Designing a nanobody against bacterial 3-hydroxyacyl-ACP dehydratase

Target, 3-hydroxyacyl-ACP dehydratase: MRLTNGLFIIESIQDTEGGFEAVLRTNPEHPIYKAHFPGSPITPGVCIIQAAGELLEKILNRKLYLKTVKNVKFLSVIIPEEGKKIRYSFSNIAEDENGVKTQVVVSDDSTVYAKISLIFSNERL

Starting nanobody, numbered sequentially rather than by an antibody scheme: DVQLVESGGGLVQPGGSLRLSCAASGDISSIDGMGWYRQAPGKQRELVATIFSRGTIFYADSVKGRFTISRDNAKNTVYLQMNSLRPEDTAVYYCNALDIRPDDDTINYWGQGTLVTVSS

A model of the two together, with the target as the first chain:
């Protein structure tokens, strides 16, 4: 499965102390930008969340099904640009009886785009 | 190509302990994580534990506190110390290695499996 059908291109994934960091390149040529916001492209929030889920599936090497979007704040819009990179920082990744949970910060060197708390199921809901 | 060789399985009584080993060889420079999955008869293969190259570890909830994954980088070997074993831990245990490719699907490498039986 591609990250939201090629919306983002993964450049790297590295573990960190207590978490993971993925660097993604935006894709201004993605069809969603032509269809939804021609001339002023904005990355949909649902795609930002779905990309977090796809990254976590890749990191944990297993299928995950989104169960809960617990805390979500979209602090700045992600405007796609050629060569633009964004960072997904995963922390507090844990599994308990309620599922797999994590906190995610989407940012670059100057801007925080989103802060998200997610819970996934290992089984199809 | 990557080769994974497991050892250490066997028959053990409930409450007992076993230590599994998995030695990796071949083109291992691209491996981002190693770990263990298990498959009981009639069930899907499930994650047990994974250890990543910088030391991040994940455990399945069912084994937390009882199993410990560790790695010897000099030997390219991962270990699974299994304590307080229960009959429901009976399964074939597979070593797994992950090659996480940024621009492609993750490549999974699998060992042959080693049988762990927990029974009186």
């Amino acid at each position: 499965m591609r990250l939201t059908n090629g919306l983002f291109i993964i450049e790297s994934i590295q573990d960190t102390e207590g978490g993971f960091e993925a660097v993604l390149r935006t894709n201004p040529e993605h069809p969603i930008y032509k269809a939804h916001f021609p001339g002023s492209p904005i990355t949909p929030g649902v795609c930002i969340i779905q990309a977090a889920g796809e990254l976590l599936e890749k990191i944990l090497n297993r299928k995950l099904y989104l169960k809960t979007v617990k805390n979500v704040k979209f602090l700045s819009v992600i405007i796609p640009e050629e060569g633009k990179k964004i960072r997904y920082s995963f922390s507090n990744i844990a599994e308990d009886e309620n599922g797999v949970k994590t906190q995610v910060v989407v940012s670059d060197d100057s801007t925080v785009y989103a802060k998200i708390s997610l819970i996934f199921s290992n089984e199809r809901l | 190509d990557v080769q994974l060789v497991e050892s250490g399985g066997g028959l053990v009584q409930p409450g007992g302990s076993l230590r599994l080993s998995c030695a990796a060889s071949g083109d291992i420079s691209s491996i981002d994580g190693m770990g263990w999955y298990r498959q009981a008869p009639g069930k899907q293969r499930e994650l047990v534990a994974t250890i990543f190259s910088r030391g991040t570890i994940f455990y399945a909830d069912s084994v937390k506190g009882r199993f410990t994954i560790s790695r010897d980088n000099a030997k390219n070997t991962v270990y699974l110390q299994m304590n307080s074993l229960r009959p429901e831990d009976t399964a074939v245990y597979y070593c797994n290695a992950l090659d996480i490719r940024p621009d492609d699907d993750t490549i999974n490498y699998w060992g042959q499996g080693t049988l762990v039986t927990v029974s009186s």

All structures and binding outcomes here are computed predictions, not laboratory measurements.

1. Problem: If we swap R54Y into the starting binder, our first reference, does its predicted hold on the target change? Solution: Yes, it is predicted to weaken sharply. In the reference, R54 in CDR2 lies against target D15 and hydrogen-bonds to it through its own backbone. Tyrosine removes a positive charge beside this acidic residue, which may matter, but the candidate has no reliable pose to inspect.

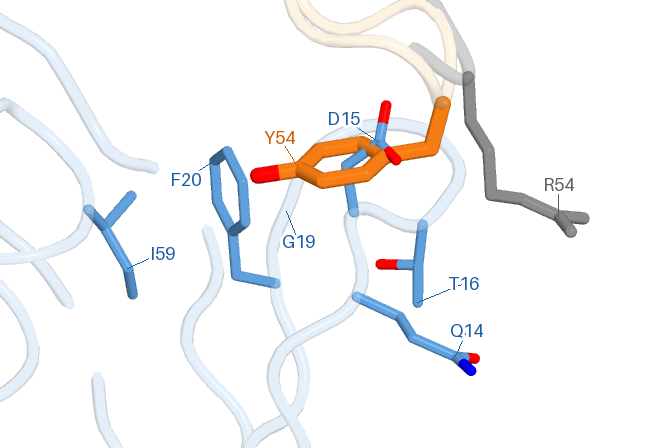
R54Y overlaid on the reference pose, with the old side chain gray, the new one orange and target residues, including Q14, D15 and T16, blue. Throughout, dashed lines are the polar contacts of just the one model drawn; a bond that most other predictions lack is treated as absent in the text.

2. Problem: True or false: with F58Y + P102S + D105S, predicted binding falls below that of the reference. Solution: True, and by a wide margin. Binder F58 normally rests on target F20, L60 and I93, binder P102 on target I10 and E11, and binder D105 only grazes target K58. The candidate cannot be placed with confidence, and no single mutation can be blamed.

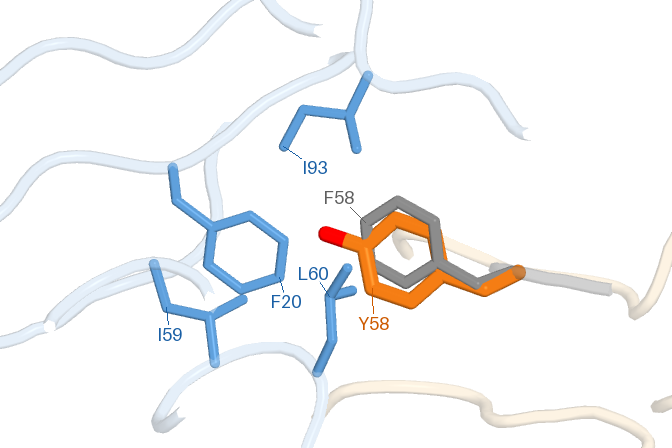
F58Y overlaid on the reference pose, near target F20, L60 and I93.

3. Problem: Can R54N + R101K + D103I out-bind the reference? Solution: No, it is predicted to fall far short. In the reference, the backbones of binder R54 and R101 bond to target D15 and K58 respectively, while binder D103 skims target I10. Losing R54 may again contribute, but three mutations and an uncertain pose leave the cause open.

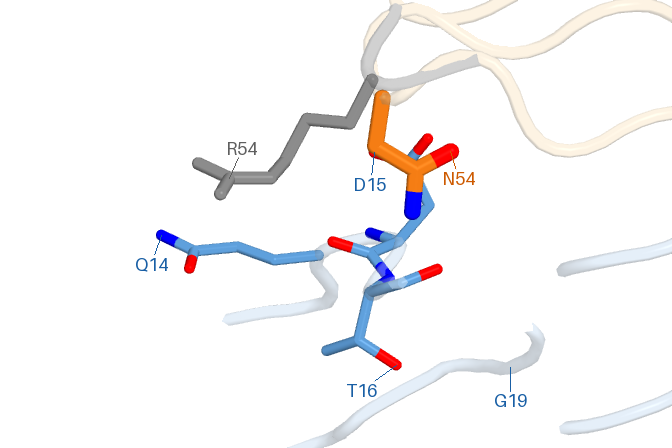
R54N overlaid on the reference pose, near target Q14, D15 and T16.

4. Problem: What's the verdict on D104N? Solution: Neutral. Predicted binding is about unchanged, so the reference stays. This CDR3 position bonds to target K58 through its backbone, which asparagine does equally well. Binder P102 loses contact with target E11 at no evident cost.

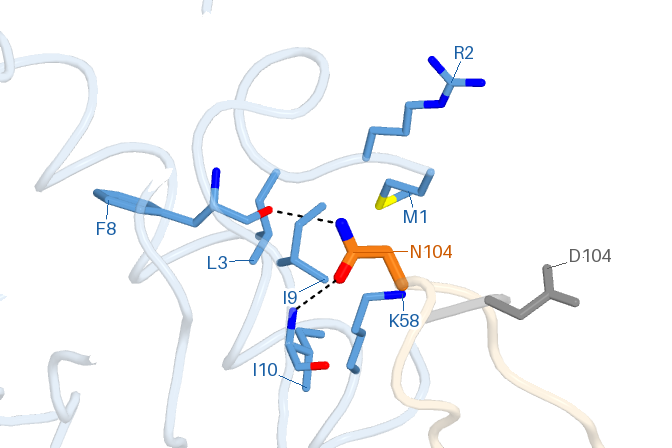
D104N with nearby target residues, including F8, I10 and K58.

5. Problem: Does swapping in Y59H + R101W + P102N alter the binder's hold? Solution: Yes, the modelled hold is far weaker. Binder Y59 only brushes target E95, whereas binder R101 bonds through its backbone to target K58 and binder P102 sits against target I10 and E11. Adding a bulky ring and removing a rigid proline might reshape CDR3, though no dependable pose emerges to confirm this.

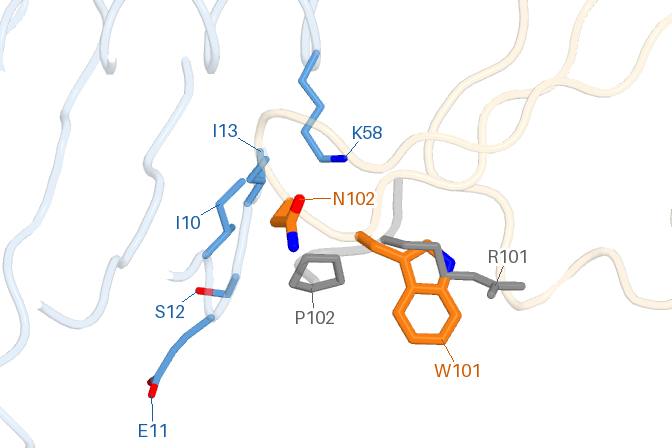
R101W + P102N overlaid on the reference pose, near target I10, E11 and K58.

6. Problem: True or false: with F58N, the binder no longer binds as well as the reference. Solution: True, it is predicted to bind far less well, with no convincing pose. The ring of F58 in CDR2 covers a hydrophobic patch formed by target F20, L60 and I93. A small, polar asparagine probably cannot replace that packing.

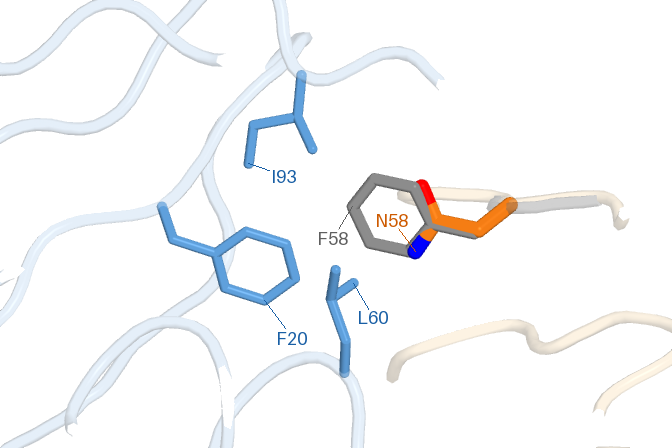
F58N overlaid on the reference pose, near target F20, L60 and I93.

7. Problem: Can T106Y out-bind the reference? Solution: No, its computed binding is much worse. T106 in CDR3 makes only glancing contact with target K58 and N61. The candidate has no trustworthy pose, so contacts do not explain the loss, but there may be too little room for an aromatic ring.

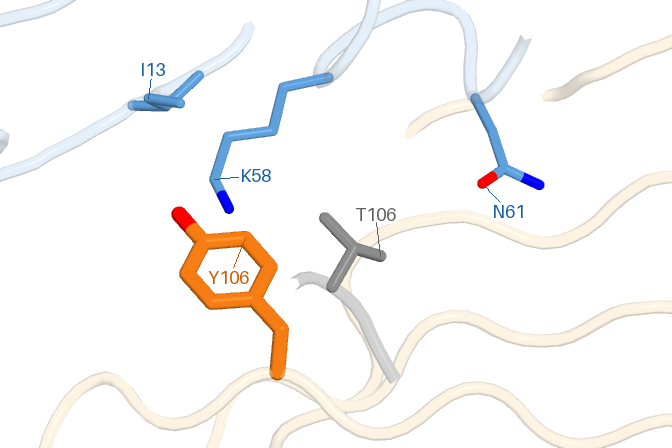
T106Y overlaid on the reference pose, near target I13, K58 and N61.

8. Problem: What's the verdict on D104A? Solution: Favourable: predicted binding improves, and this candidate becomes the reference. Alanine keeps the backbone hydrogen bond to target K58, so the contacts do not account for the gain. Since D104N also removes the charge without helping, alanine's small size or nonpolar character may be what suits the loop.

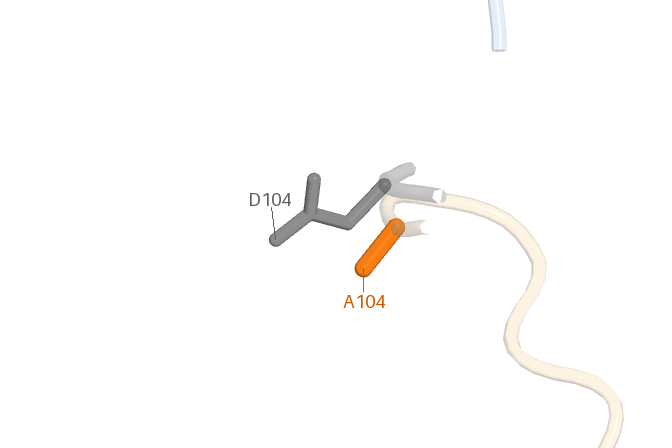
D104A, with no target residue close enough to be drawn.

9. Problem: If we swap in F52Y, does the binder hold on any differently? Solution: Not really; the prediction is much as before, and the reference stays. At this CDR2 position, either ring lies against target D15 and F20. Tyrosine adds a hydrogen bond to the backbone of target I59, and binder T56 gains contact with target D15. The cost of taking the hydroxyl out of water may offset these additions.

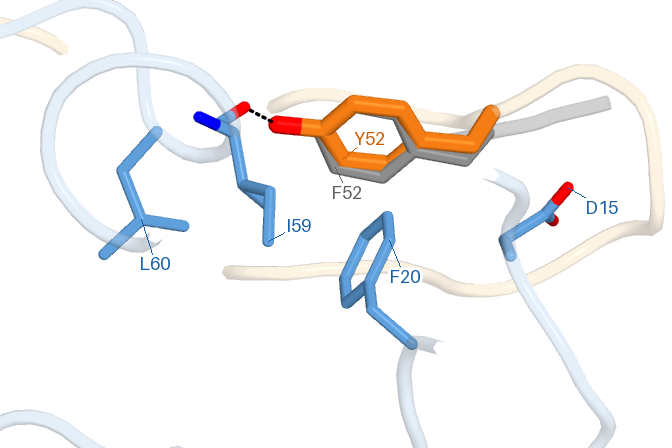
F52Y with target D15, F20, I59 and L60.

10. Problem: True or false: with Y59F, the binder no longer matches the reference. Solution: False; it is expected to bind about as well, and the mutation is not kept. Both side chains at this CDR2 position scarcely reach target E95, suggesting that the hydroxyl contributes little.

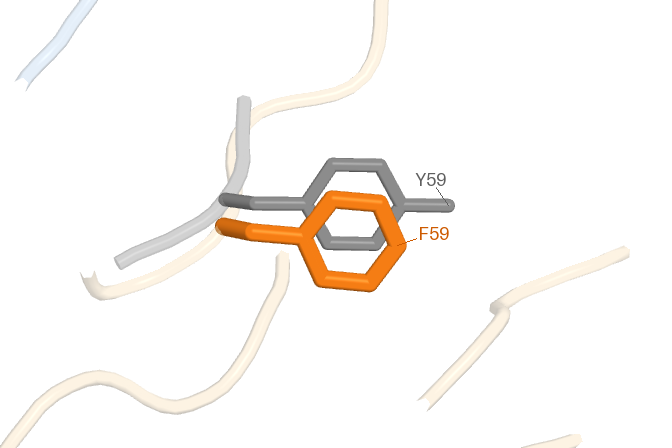
Y59F, with no target residue near enough to be shown.

11. Problem: Can F52Y + L98F + T106N out-bind the reference? Solution: Yes, by a large predicted margin, and it becomes the reference, with D104A retained. Binder Y52 bonds to the backbone of target I59 and also packs against that residue. In CDR3, F98 rests on target N61 as leucine does, while binder N106 turns glancing contacts into hydrogen bonds with target N61 and the backbone of target K58. Its compact amide, both donor and acceptor, seems well suited to this polar spot. Elsewhere, binder T56 engages target D15 more closely but loses a bond to the target G19 backbone, and binder D61 and P102 part from target D96 and E11 respectively. F52Y alone is neutral, so the gain presumably needs one or both of the other mutations, but neither is tested separately.

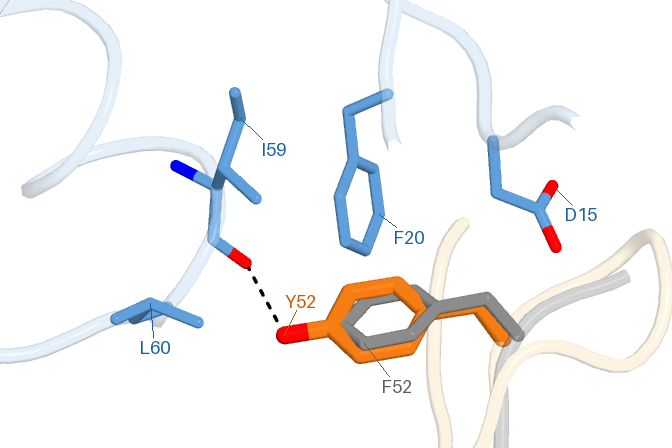
F52Y in the triple mutant, with target D15, F20, I59 and L60.

12. Problem: What's the verdict on D103N? Solution: Neutral, with computed binding about the same and the reference unchanged. D103 in CDR3 has no lasting target contact, whereas asparagine bonds to the backbone of target I10. Binder T56 meanwhile loses its packing and backbone bond with target D15, so the changes may cancel.

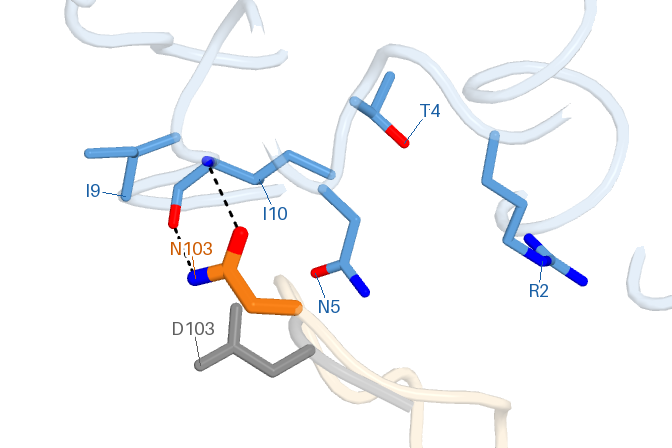
D103N with nearby target residues, including N5, I9 and I10.

13. Problem: If we swap R54Y into the current reference, does its hold change? Solution: Yes, the predicted hold is far weaker. Binder R54 now bonds to target Q14, besides its packing and backbone bond with target D15. Tyrosine keeps only the packing. The pose shifts, binder Y52 leaves target D15, and binder G55 and T56 lose their backbone bonds to it. Arginine therefore seems to help seat the whole CDR2 loop.

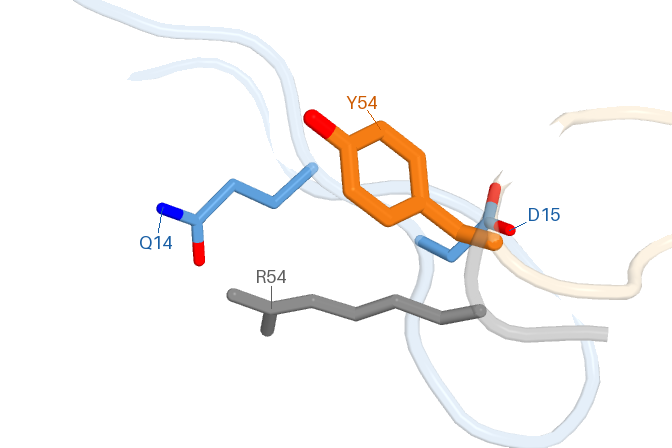
R54Y with target Q14 and D15.

14. Problem: True or false: with P102Q, the binder binds less well than the reference. Solution: False; modelled binding is about equal, and the reference stays. Glutamine preserves this CDR3 position's packing against target I10 and adds a bond to the backbone of target E11. Greater loop flexibility may offset that bond.

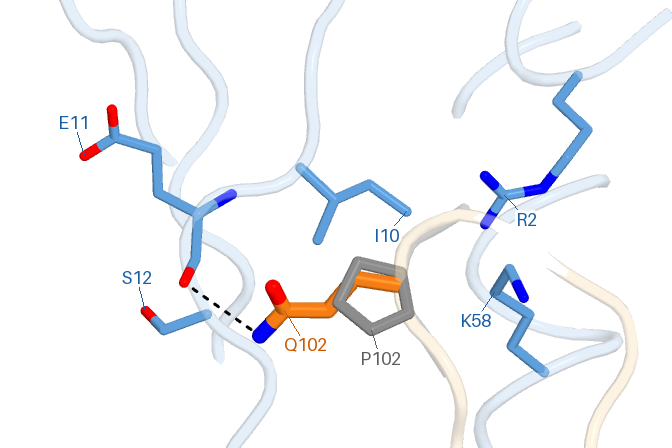
P102Q with nearby target residues, including I10, E11 and S12.

15. Problem: Can G55E + F58N + N106W out-bind the reference? Solution: No, it falls far short in the prediction and finds no reliable pose. Glutamate brings a negative charge to where binder G55 bonds through its backbone to acidic target D15. F58N removes the ring covering target F20, L60 and I93, and N106W removes the amide that bonds to target K58 and N61. F58N is harmful alone in candidate 6 and could suffice here, so the effects of the other two remain unknown.

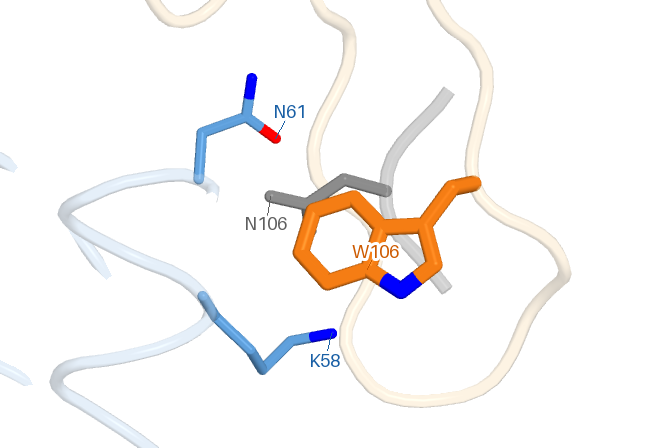
N106W overlaid on the reference pose, near target K58 and N61.

16. Problem: What's the verdict on T56N? Solution: Favourable: predicted binding improves, making this the new reference. T56 in CDR2 lies against target D15 and F20 and bonds to target D15 and the T16 backbone. Asparagine gives up D15, keeps the other contacts and adds bonds to the backbones of target G18 and G19. Its longer amide probably fits this stretch of backbone better. Elsewhere, binder D61 regains target D96, while binder G55 loses its bond to target D15.

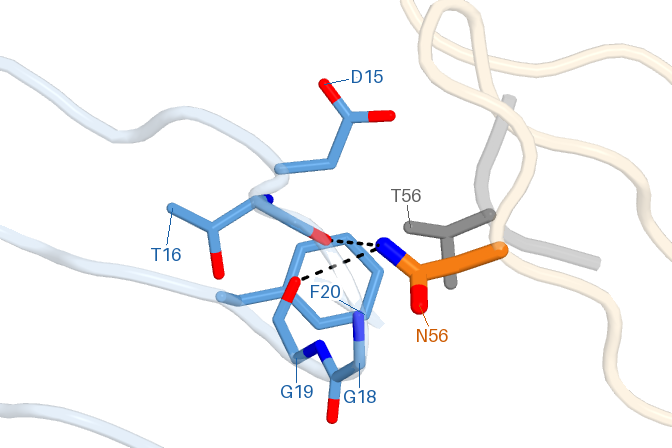
T56N with target D15, T16, G18, G19 and F20.

The best design overall carries F52Y + T56N + L98F + D104A + T106N and is predicted to bind far better than the starting nanobody.

Final sequence: DVQLVESGGGLVQPGGSLRLSCAASGDISSIDGMGWYRQAPGKQRELVATIYSRGNIFYADSVKGRFTISRDNAKNTVYLQMNSLRPEDTAVYYCNAFDIRPDADNINYWGQGTLVTVSS

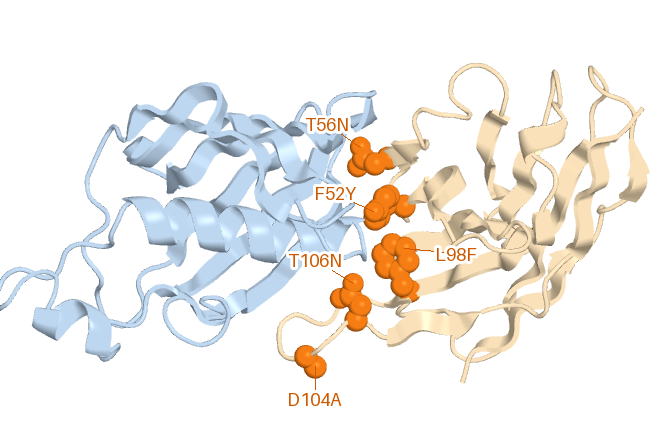
The final complex, with the target pale blue, the binder pale orange and side chains that differ from the start as orange spheres.

Against this target, the predictions favour an interface carried by CDR2 and CDR3. In CDR2, they favour hydrophobic F58 against target L60 and I93, arginine at 54 beside target D15, and asparagine at 56 to bond with the backbone of target T16, G18 and G19. An aromatic ring at binder position 52 covers target F20, with phenylalanine and tyrosine about equal when compared alone.

In CDR3, the predictions favour alanine at 104, whose backbone joins that of binder R101 in bonding to target K58. They also favour binder F98 and N106 around target N61, tested only as a set with binder Y52.

The changes to avoid are tyrosine at binder position 54, a small polar residue at 58 and a bulky aromatic at 106. An extra hydrogen bond is not enough in itself: F52Y, D103N and P102Q each add one, yet none alone improves predicted binding.